# Minibinder design against COX assembly mitochondrial protein

The target is COX assembly mitochondrial protein from Chytridiomycetes, shown here as a sequence that may be one domain of it.

Target sequence: MSALKQPPAPAVAASSEDSTLPPYFPLKLRKCAQVADTFFACFEKESFPNGDPAVGRKAVATCAEPLAAYKACMEKFVGPRAERR

Starting minibinder: QNNAGLSKAERAAKRRRDLRQGMKLIGQMIKNAENLLNILQVELADDESPDTRAKLAEAQTMLDRLKRMFARGIAVDQAFHLIAKMQRVLRQLQ

Predicted starting complex, target first:
Amino acid sequence: MSALKQPPAPAVAASSEDSTLPPYFPLKLRKCAQVADTFFACFEKESFPNGDPAVGRKAVATCAEPLAAYKACMEKFVGPRAERR
Amino acid sequence: QNNAGLSKAERAAKRRRDLRQGMKLIGQMIKNAENLLNILQVELADDESPDTRAKLAEAQTMLDRLKRMFARGIAVDQAFHLIAKMQRVLRQLQ
């Protein structure tokens, strides 16, 4: 009886969840202030109310590039510890 | 077959799904803003500046209003606008 069956690697691909707001939004570390402020300004501009219930998701999508930069910077430091005085 | 392939009921269902997704994002943003406000309350506990105290109180008032709007399920786009204003106040504290 041979049971040499290896499960494949984790099947969960990073789908469009990268386009959602991270759990630390809108925190801004000093080391990430420039990219954070760029994203915050974009999001504030694009979240203008217009009667469209999708305005928030569209703002996240429109600001995807600065959001990615914000996440990339913040995730270097927000990981296992968040030491503040 | 005829046109769009979406009935009037199907278009309404799509709009309700968009509403539900918008409310989910708002709920996430409220939770994140509450978490940040809690952090700022601790970080700025030694800052006795009246301007700082007033901005923290203003942010708390906006958060309480957002929670009320969210619980009642009212206009999603107006809630996003109030969140954007609260984020501006929080940015001034950072």

Every structure and every verdict on binding below was computed, with the verdicts derived from how the predicted interfaces scored; nothing was measured.

## 1. Variant T61A

The first reference was the starting design, and the mutation replaced Thr61, on the binder's second helix, with alanine. The variant performed on a par with the reference in silico. Neither protein had a reliably predicted placement on the target, so no contact could be assigned to Thr61 or Ala61. The change removed a small polar group, but without a trustworthy pose the result could not be traced to any interaction. The starting design remained the reference.

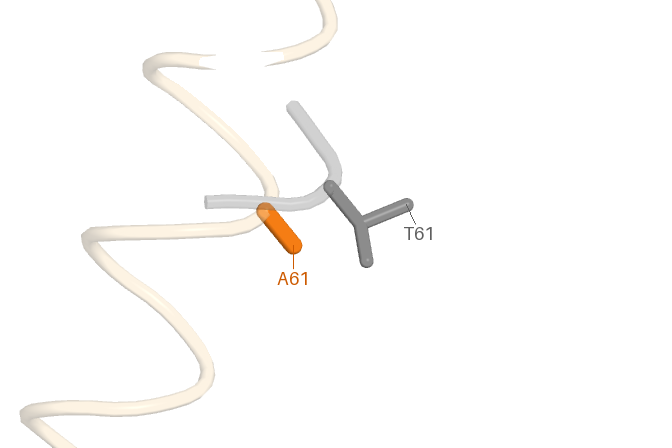
Close-up of T61A, with the old side chain in gray and the new one in orange; no target residue, which would be blue, is close enough to be drawn. Throughout, dashed lines are the polar contacts of just the one model drawn; the discussion ignores those that don't recur across predictions.

## 2. Variant Q87L

This mutation put leucine in place of Gln87 on the binder's third helix. The variant strongly outperformed the reference in silico. What Gln87 had been doing was unknown, since the starting design lacked a dependable pose. In the variant, the pose was confident, and Leu87 packed against the target's Phe25, Pro26 and Phe43. A plausible reason is that a greasy side chain suits this nonpolar, partly aromatic patch better than a polar amide does. Q87L was carried forward, and the variant became the reference.

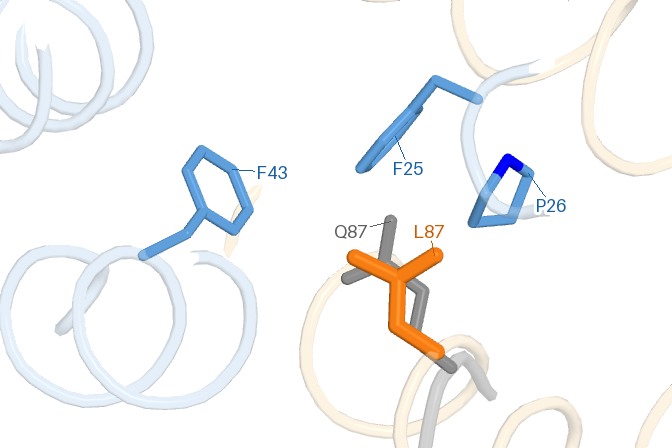
Close-up of Q87L beside the target's Phe25, Pro26 and Phe43.

## 3. Variant Q21Y/L90V

Two mutations were made together: Gln21 on helix 1 became tyrosine, and Leu90 on helix 3 became valine. The variant was expected to be a weaker binder than the reference. Gln21 had hydrogen-bonded to the target's Arg57 and packed against it. Tyr21 still packed on Arg57, also reached Ser19 and Gly56, and hydrogen-bonded to the backbone of Ser19. Position 90 made only marginal contact with the target's Pro26 in both versions. Elsewhere, the binder's Met29 lost its packing on Phe43, Val76 lost its packing on Pro53, and Lys14 came near Arg57, a pairing of like charges. These changes may have outweighed the new tyrosine contacts, but the test could not separate the two mutations. Neither was kept.

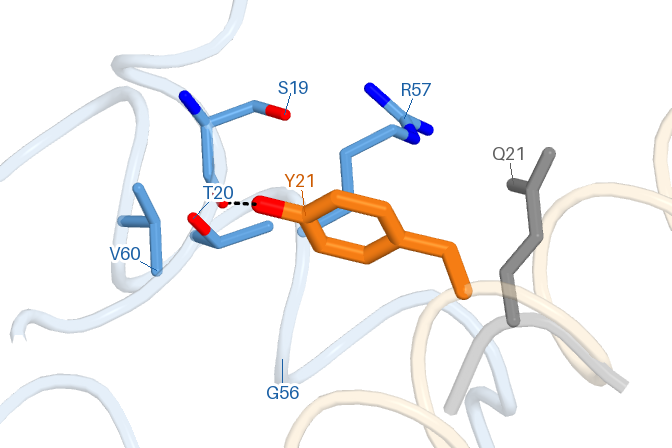
Close-up of Q21Y with the target's Ser19, Thr20, Gly56, Arg57 and Val60.

## 4. Variant R88V

Arg88, on the binder's third helix, was changed to valine. Predicted binding was weaker than for the reference. Arg88 had formed a salt bridge with the target's Glu44, whereas Val88 made only slight contact with that residue. The binder's Arg91 picked up a salt bridge with Glu44 in the variant, yet this did not restore the predicted binding. The likely reason is that valine has no charge to offer an acidic partner. The reference kept Arg88.

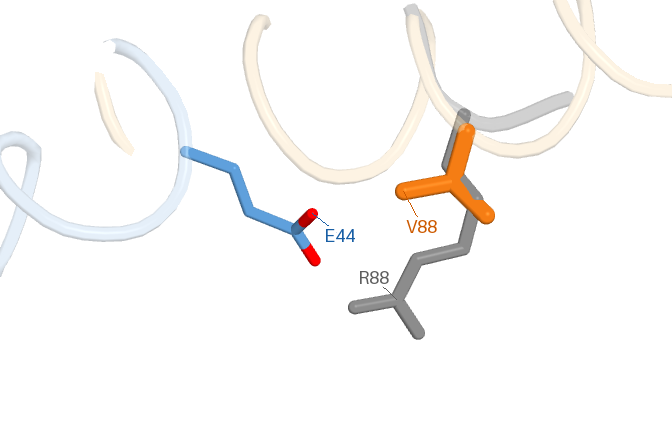
Close-up of R88V next to the target's Glu44.

## 5. Variant R91K

One helical turn further along helix 3, Arg91 was replaced by lysine, which preserved the positive charge. In silico, the variant and the reference were nearly indistinguishable. Arg91 had packed on the target's Phe40; Lys91 had only loose contact with Phe40 and its neighbors Lys28, Asp37 and Glu44. Meanwhile the binder's Leu25 gained packing on Gly56 and Phe80 gained packing on Phe43, while Met29 lost Phe43. These shifts may have offset one another, though the contacts do not prove it. The reference was unchanged.

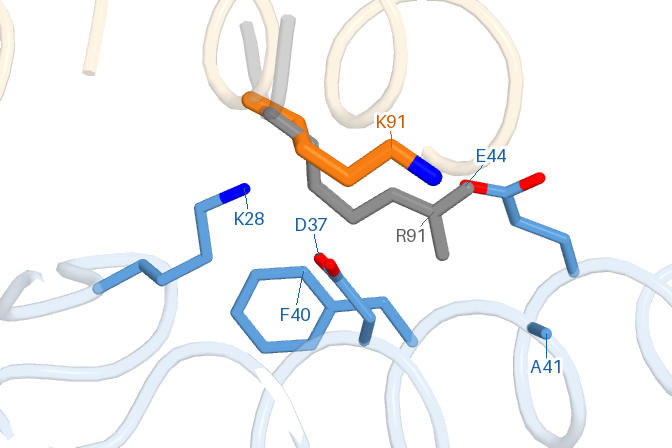
Close-up of R91K with the target's Lys28, Asp37, Phe40, Ala41 and Glu44.

## 6. Variant R15Q/D77I

This variant paired glutamine for Arg15 on helix 1 with isoleucine for Asp77 at the start of helix 3. The combination was disfavored by the calculation. Arg15 had packed on the target's Pro53, and Gln15 had no lasting contact. Asp77 had both packed on Pro49 and Gly51 and hydrogen-bonded to the backbone of Asn50 and Gly51. Ile77 kept the packing but could not make the hydrogen bonds, because its side chain is purely hydrocarbon. That loss is a reasonable suspect, but the lost contact at position 15 may have contributed too. A new salt bridge from the binder's Arg91 to Glu44 did not rescue the prediction. Both original residues stayed.

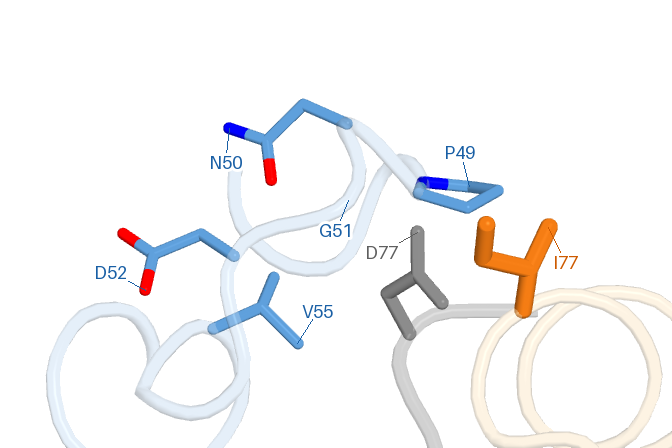
Close-up of D77I with the target's Pro49, Asn50, Gly51, Asp52 and Val55.

## 7. Variant V76I/Q94H

Here Val76 on helix 3 became isoleucine, and Gln94, the binder's last residue, became histidine. The variant underperformed the reference by a wide margin in silico. In the reference, Val76 packed on the target's Pro53. Gln94 packed on Leu27 and Lys28 and hydrogen-bonded to the backbone of Pro26 and Lys28. The variant had no reliably predicted placement, so its contacts could not be compared, nor could the blame be divided between the mutations. The reference retained Val76 and Gln94.

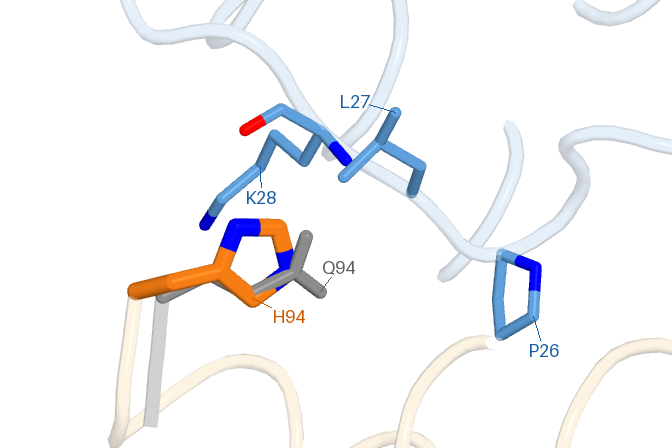
Close-up of Q94H, with the variant laid onto the earlier design's pose, near the target's Pro26, Leu27 and Lys28.

## 8. Variant Q21E/N32Q

Both mutations fell on helix 1: Gln21 became glutamate and Asn32 became glutamine. The variant was expected to be a much stronger binder than the reference. Gln21 had hydrogen-bonded to the target's Arg57, while Glu21 only grazed it. Asn32 had packed on Phe25 and hydrogen-bonded to its backbone; Gln32 hydrogen-bonded to the backbone of both Pro22 and Phe25. Glutamine's longer side chain may have helped it serve two backbone partners. Even so, the binder's Leu25, Leu87 and Arg88 also gained packing, on Gly56, Phe40 and Glu44 respectively, and the two mutations were not tested apart. Both were carried forward in the new reference.

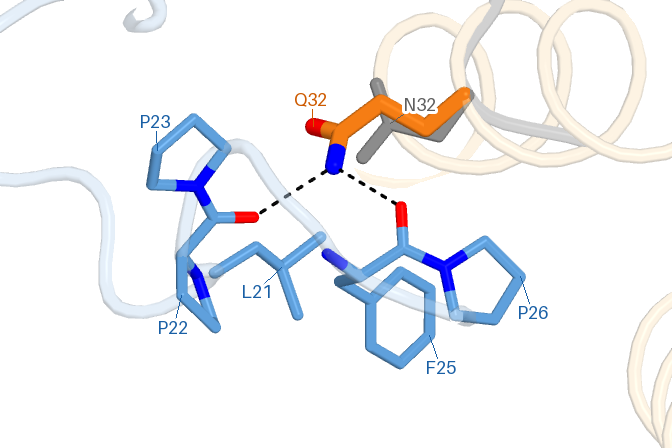
Close-up of N32Q, with the old binder laid onto the new pose, near the target's Leu21, Pro22, Pro23, Phe25 and Pro26.

## 9. Variant K31R

Lys31, also on helix 1, was exchanged for arginine. The calculation rated the variant and the reference about equally. Neither side chain had a lasting contact with the target, and the positive charge was preserved. A like-for-like change away from the interface would be expected to matter little. The reference kept Lys31.

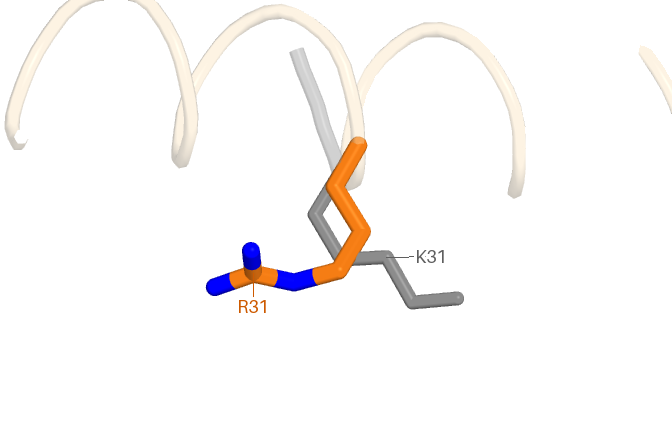
Close-up of K31R, where no target residue is close enough to be drawn.

## 10. Variant D18E

Asp18 on helix 1 was lengthened to glutamate. Predicted binding was essentially level with the reference. Asp18 had formed a salt bridge with the target's Arg57 and packed on Pro53 and Ala54, despite lying near the like-charged Asp52. Glu18 kept Ala54 and the unfavorable neighbor Asp52, but lost the salt bridge and the packing on Pro53. The contacts would suggest a weaker variant, so they do not explain the tie. Asp18 remained in the reference.

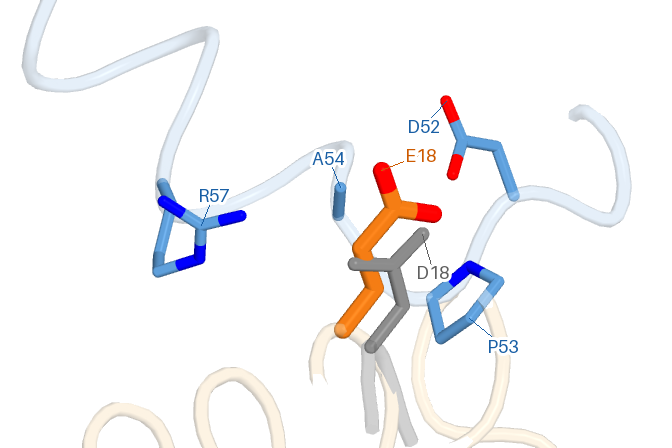
Close-up of D18E with the target's Asp52, Pro53, Ala54 and Arg57.

## 11. Variant V76I/A84V

Two helix 3 residues were enlarged: Val76 to isoleucine and Ala84 to valine. The variant underperformed the reference in silico. Ile76 packed on the target's Pro53 just as Val76 had. Val84 retained alanine's packing on Phe43 and Glu44 and added Ser47. Elsewhere, the binder's Glu21 gained a salt bridge with Arg57, but Leu36 lost its packing on Leu27 and Leu87 lost its packing on Phe40. The local contacts were as good or better, so they do not account for the result. Neither mutation was adopted.

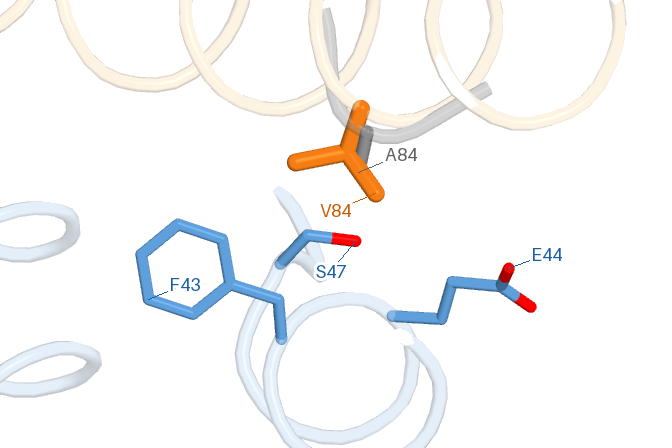
Close-up of A84V beside the target's Phe43, Glu44 and Ser47.

## 12. Variant L19F

Leu19 on helix 1 was replaced by phenylalanine. The variant came out about even with the reference in the calculation. Both side chains packed on the target's Pro53, which suggests that a nonpolar group was sufficient here and that an aromatic ring offered no clear advantage. Leu19 stayed in the reference.

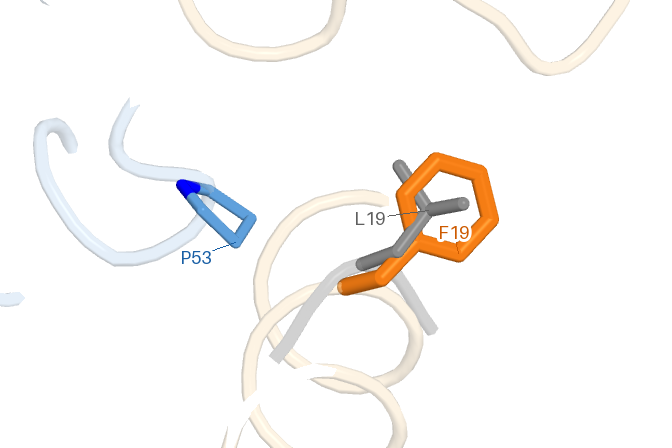
Close-up of L19F against the target's Pro53.

## 13. Variant L36Y/Q94W

This variant combined tyrosine for Leu36 on helix 1 with tryptophan for the terminal Gln94. It was strongly disfavored by the calculation. Tyr36 preserved leucine's packing on the target's Pro26 and Leu27. At the end of the chain, Gln94 had packed on Leu27 and Lys28 and hydrogen-bonded to the backbone of Lys28; Trp94 made only slight contact with Lys28. The binder's Arg91 also lost its own backbone hydrogen bond to Lys28. Tryptophan's bulk may have fitted poorly at this site, but L36Y was present as well, so its share is unknown. The reference kept both original residues.

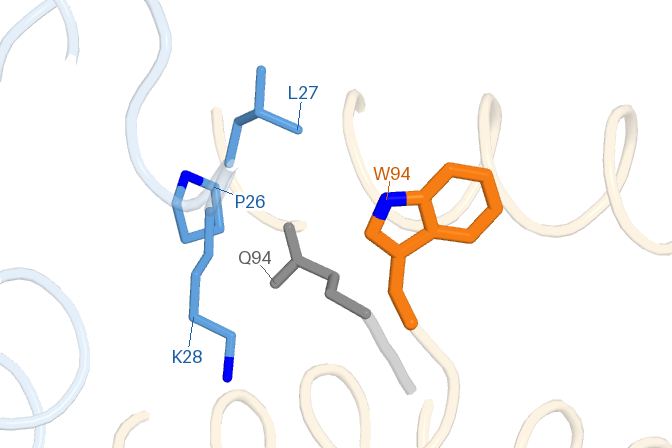
Close-up of Q94W with the target's Pro26, Leu27 and Lys28.

## 14. Variant L87M

Leu87, introduced earlier on helix 3, was changed to methionine. The calculation saw no meaningful difference from the reference. Both side chains packed on the target's Phe25, Pro26, Phe40 and Phe43. This fits the idea that the patch accepts more than one flexible, nonpolar side chain. Leu87 was retained.

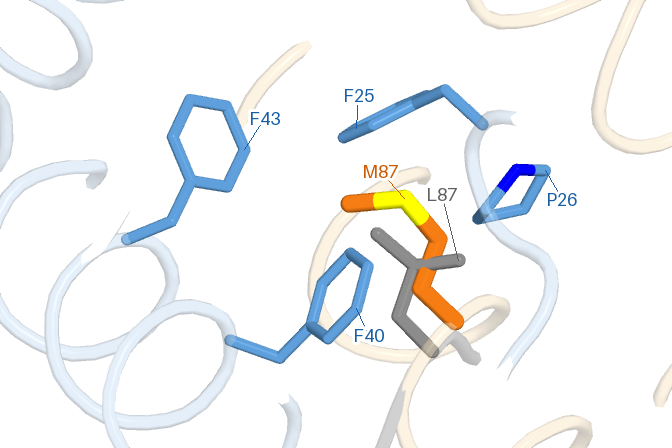
Close-up of L87M with the target's Phe25, Pro26, Phe40 and Phe43.

## 15. Variant R15Y/R91A

Arg15 on helix 1 became tyrosine, and Arg91 on helix 3 became alanine. Predicted binding was stronger than for the reference. Arg15 had made only slight contact with the target's Gly51 and Pro53, while Tyr15 packed on Pro53. Arg91 had formed a salt bridge with Asp37 but also sat near the like-charged Lys28. Ala91 gave up both charge effects while keeping the packing on Lys28 and Phe40 and the backbone hydrogen bond to Lys28. An aromatic residue against proline is a sensible pairing, and removing the repulsion near Lys28 may also have helped; the test did not isolate either. Both mutations entered the new reference.

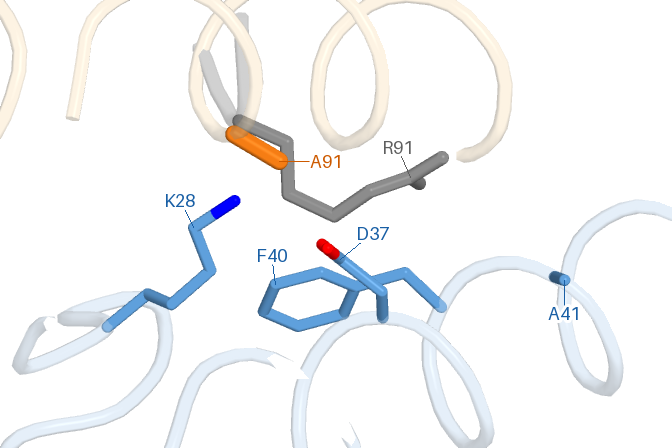
Close-up of R91A with the target's Lys28, Asp37, Phe40 and Ala41.

## 16. Variant Q32L/R88L

Gln32 on helix 1 and Arg88 on helix 3 were both changed to leucine. In silico, the variant matched the reference closely. Gln32 had hydrogen-bonded to the backbone of the target's Pro22, Pro23 and Phe25; Leu32 replaced those bonds with packing on Leu21, Pro23 and Phe25. Arg88 had packed on Phe40 and Ala41 and bridged to Glu44, while Leu88 packed on Phe40 and Glu44 without the charge pairing. Nonpolar contact may have made up for the lost polar interactions, although a gain at one position could have hidden a loss at the other. The reference did not change.

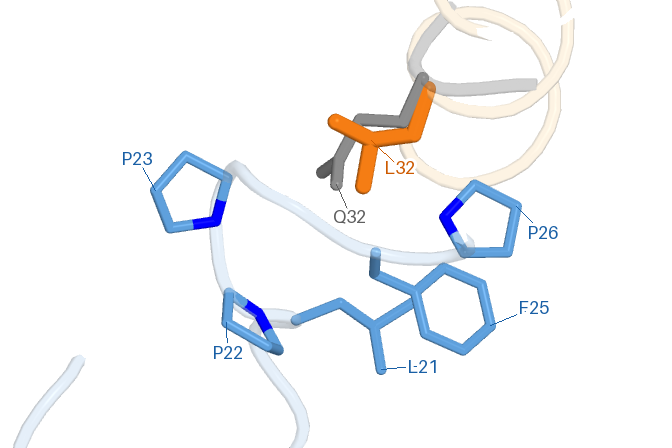
Close-up of Q32L, with the old binder laid onto the new pose, near the target's Leu21, Pro22, Pro23, Phe25 and Pro26.

## 17. Variant F80L

Phe80 on helix 3 was replaced by leucine. The variant was expected to be a weaker binder. Phe80 had packed on the target's Val55 and Gly56; Leu80 kept both and also reached Phe43 and Ser47. Position 80 itself therefore offers no obvious explanation. Around it, however, the binder's Met29 and Gln32 lost packing on Phe25, and Leu25 lost packing on Arg57. The smaller, non-aromatic side chain may have supported the surrounding interface less well. Phe80 was kept.

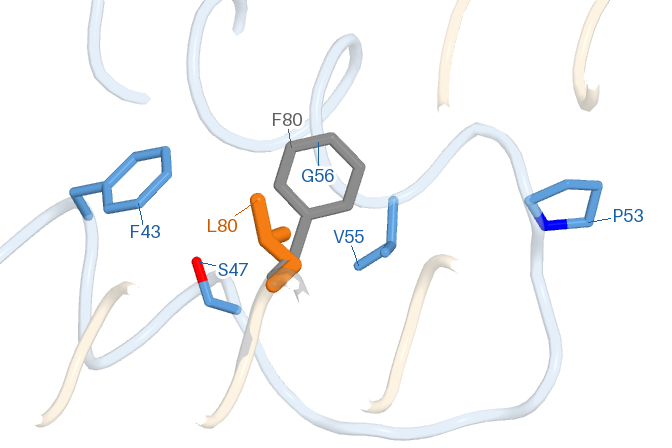
Close-up of F80L with the target's Phe43, Ser47, Pro53, Val55 and Gly56.

## 18. Variant L93R

Near the end of helix 3, Leu93 was changed to arginine. The calculation disfavored this variant relative to the reference. Neither residue had a lasting contact with the target, so any effect was indirect. The binder's Leu25 lost packing on Gly56 and Leu87 lost packing on Phe43, while His81 gained packing on Phe48. Why a change at position 93 should accompany those shifts is not clear from the contacts. Leu93 remained in place.

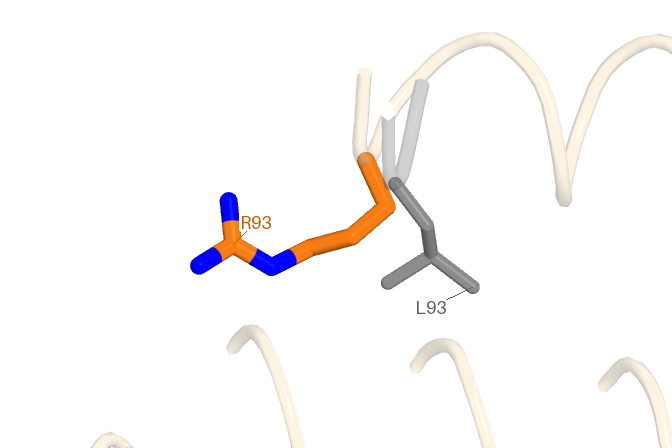
Close-up of L93R, with the old binder laid onto the new pose; no target residue is close enough to be drawn.

## 19. Variant E21N

Glu21 on helix 1 was replaced by asparagine. The variant was predicted to bind about as well as the reference. Glu21 had only brushed the target's Arg57, and Asn21 had no lasting contact at all. With so little interaction to lose, a neutral result is unsurprising, even though the negative charge was removed. The reference kept Glu21.

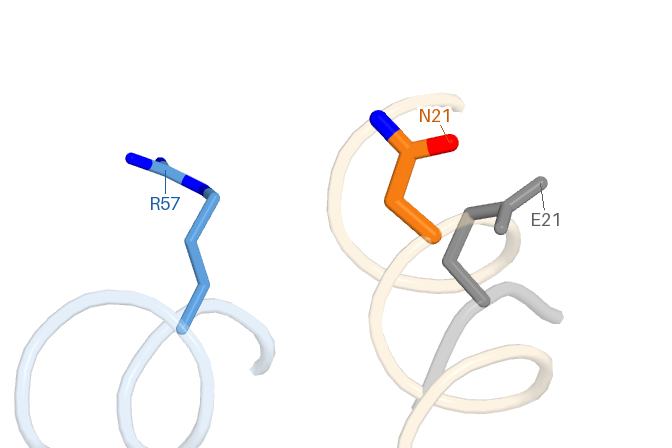
Close-up of E21N near the target's Arg57.

## Final design

The best design overall was the R15Y/R91A variant, which also carried Q87L, Q21E and N32Q. It was predicted to be a far stronger binder than the starting design, with a confident modelled interface.

Final sequence: QNNAGLSKAERAAKYRRDLREGMKLIGQMIKQAENLLNILQVELADDESPDTRAKLAEAQTMLDRLKRMFARGIAVDQAFHLIAKMLRVLAQLQ

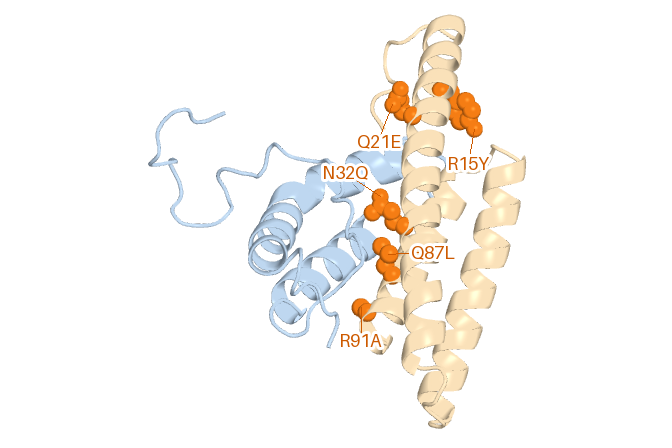
The whole final complex, with the target in pale blue, the binder in pale orange, and the side chains that differ from the start as orange spheres.

## What this target wants from a binder

The predictions favor a binder whose first and third helices present nonpolar side chains to the target's Phe25, Pro26, Phe40 and Phe43, with polar groups placed around them. Position 87 is the clearest case: leucine replaced glutamine to great predicted benefit, and methionine did equally well. Phe80 is worth keeping, since leucine was disfavored there. At position 19, either leucine or phenylalanine served against Pro53. Tyrosine at position 15 also packed on that proline, but its benefit was seen only alongside R91A.

Polar contacts matter where the target exposes backbone or charge. Asp77 reaches the backbone of Asn50 and Gly51, and the one variant that removed it did worse, though R15Q was present too. Gln94 is best left alone: histidine and tryptophan both appeared in strongly disfavored variants, each with a second mutation. At position 32, glutamine arrived in a much-improved pair, yet leucine was tolerated alongside R88L. Arg88 suits the acidic Glu44; valine alone was worse, while leucine was neutral only in that same pair.

Some positions are forgiving. Asp18 could become glutamate, and Glu21 could become asparagine, without a clear predicted change. At position 91, lysine matched arginine, and alanine belonged to an improved pair, so a positive charge does not seem essential beside Lys28.

The predictions advise against a charged residue at position 93, even though it does not touch the target. They also urge caution about enlarging Val76, Ala84 or Leu36, whose larger replacements appeared only in losing combinations and were never judged alone.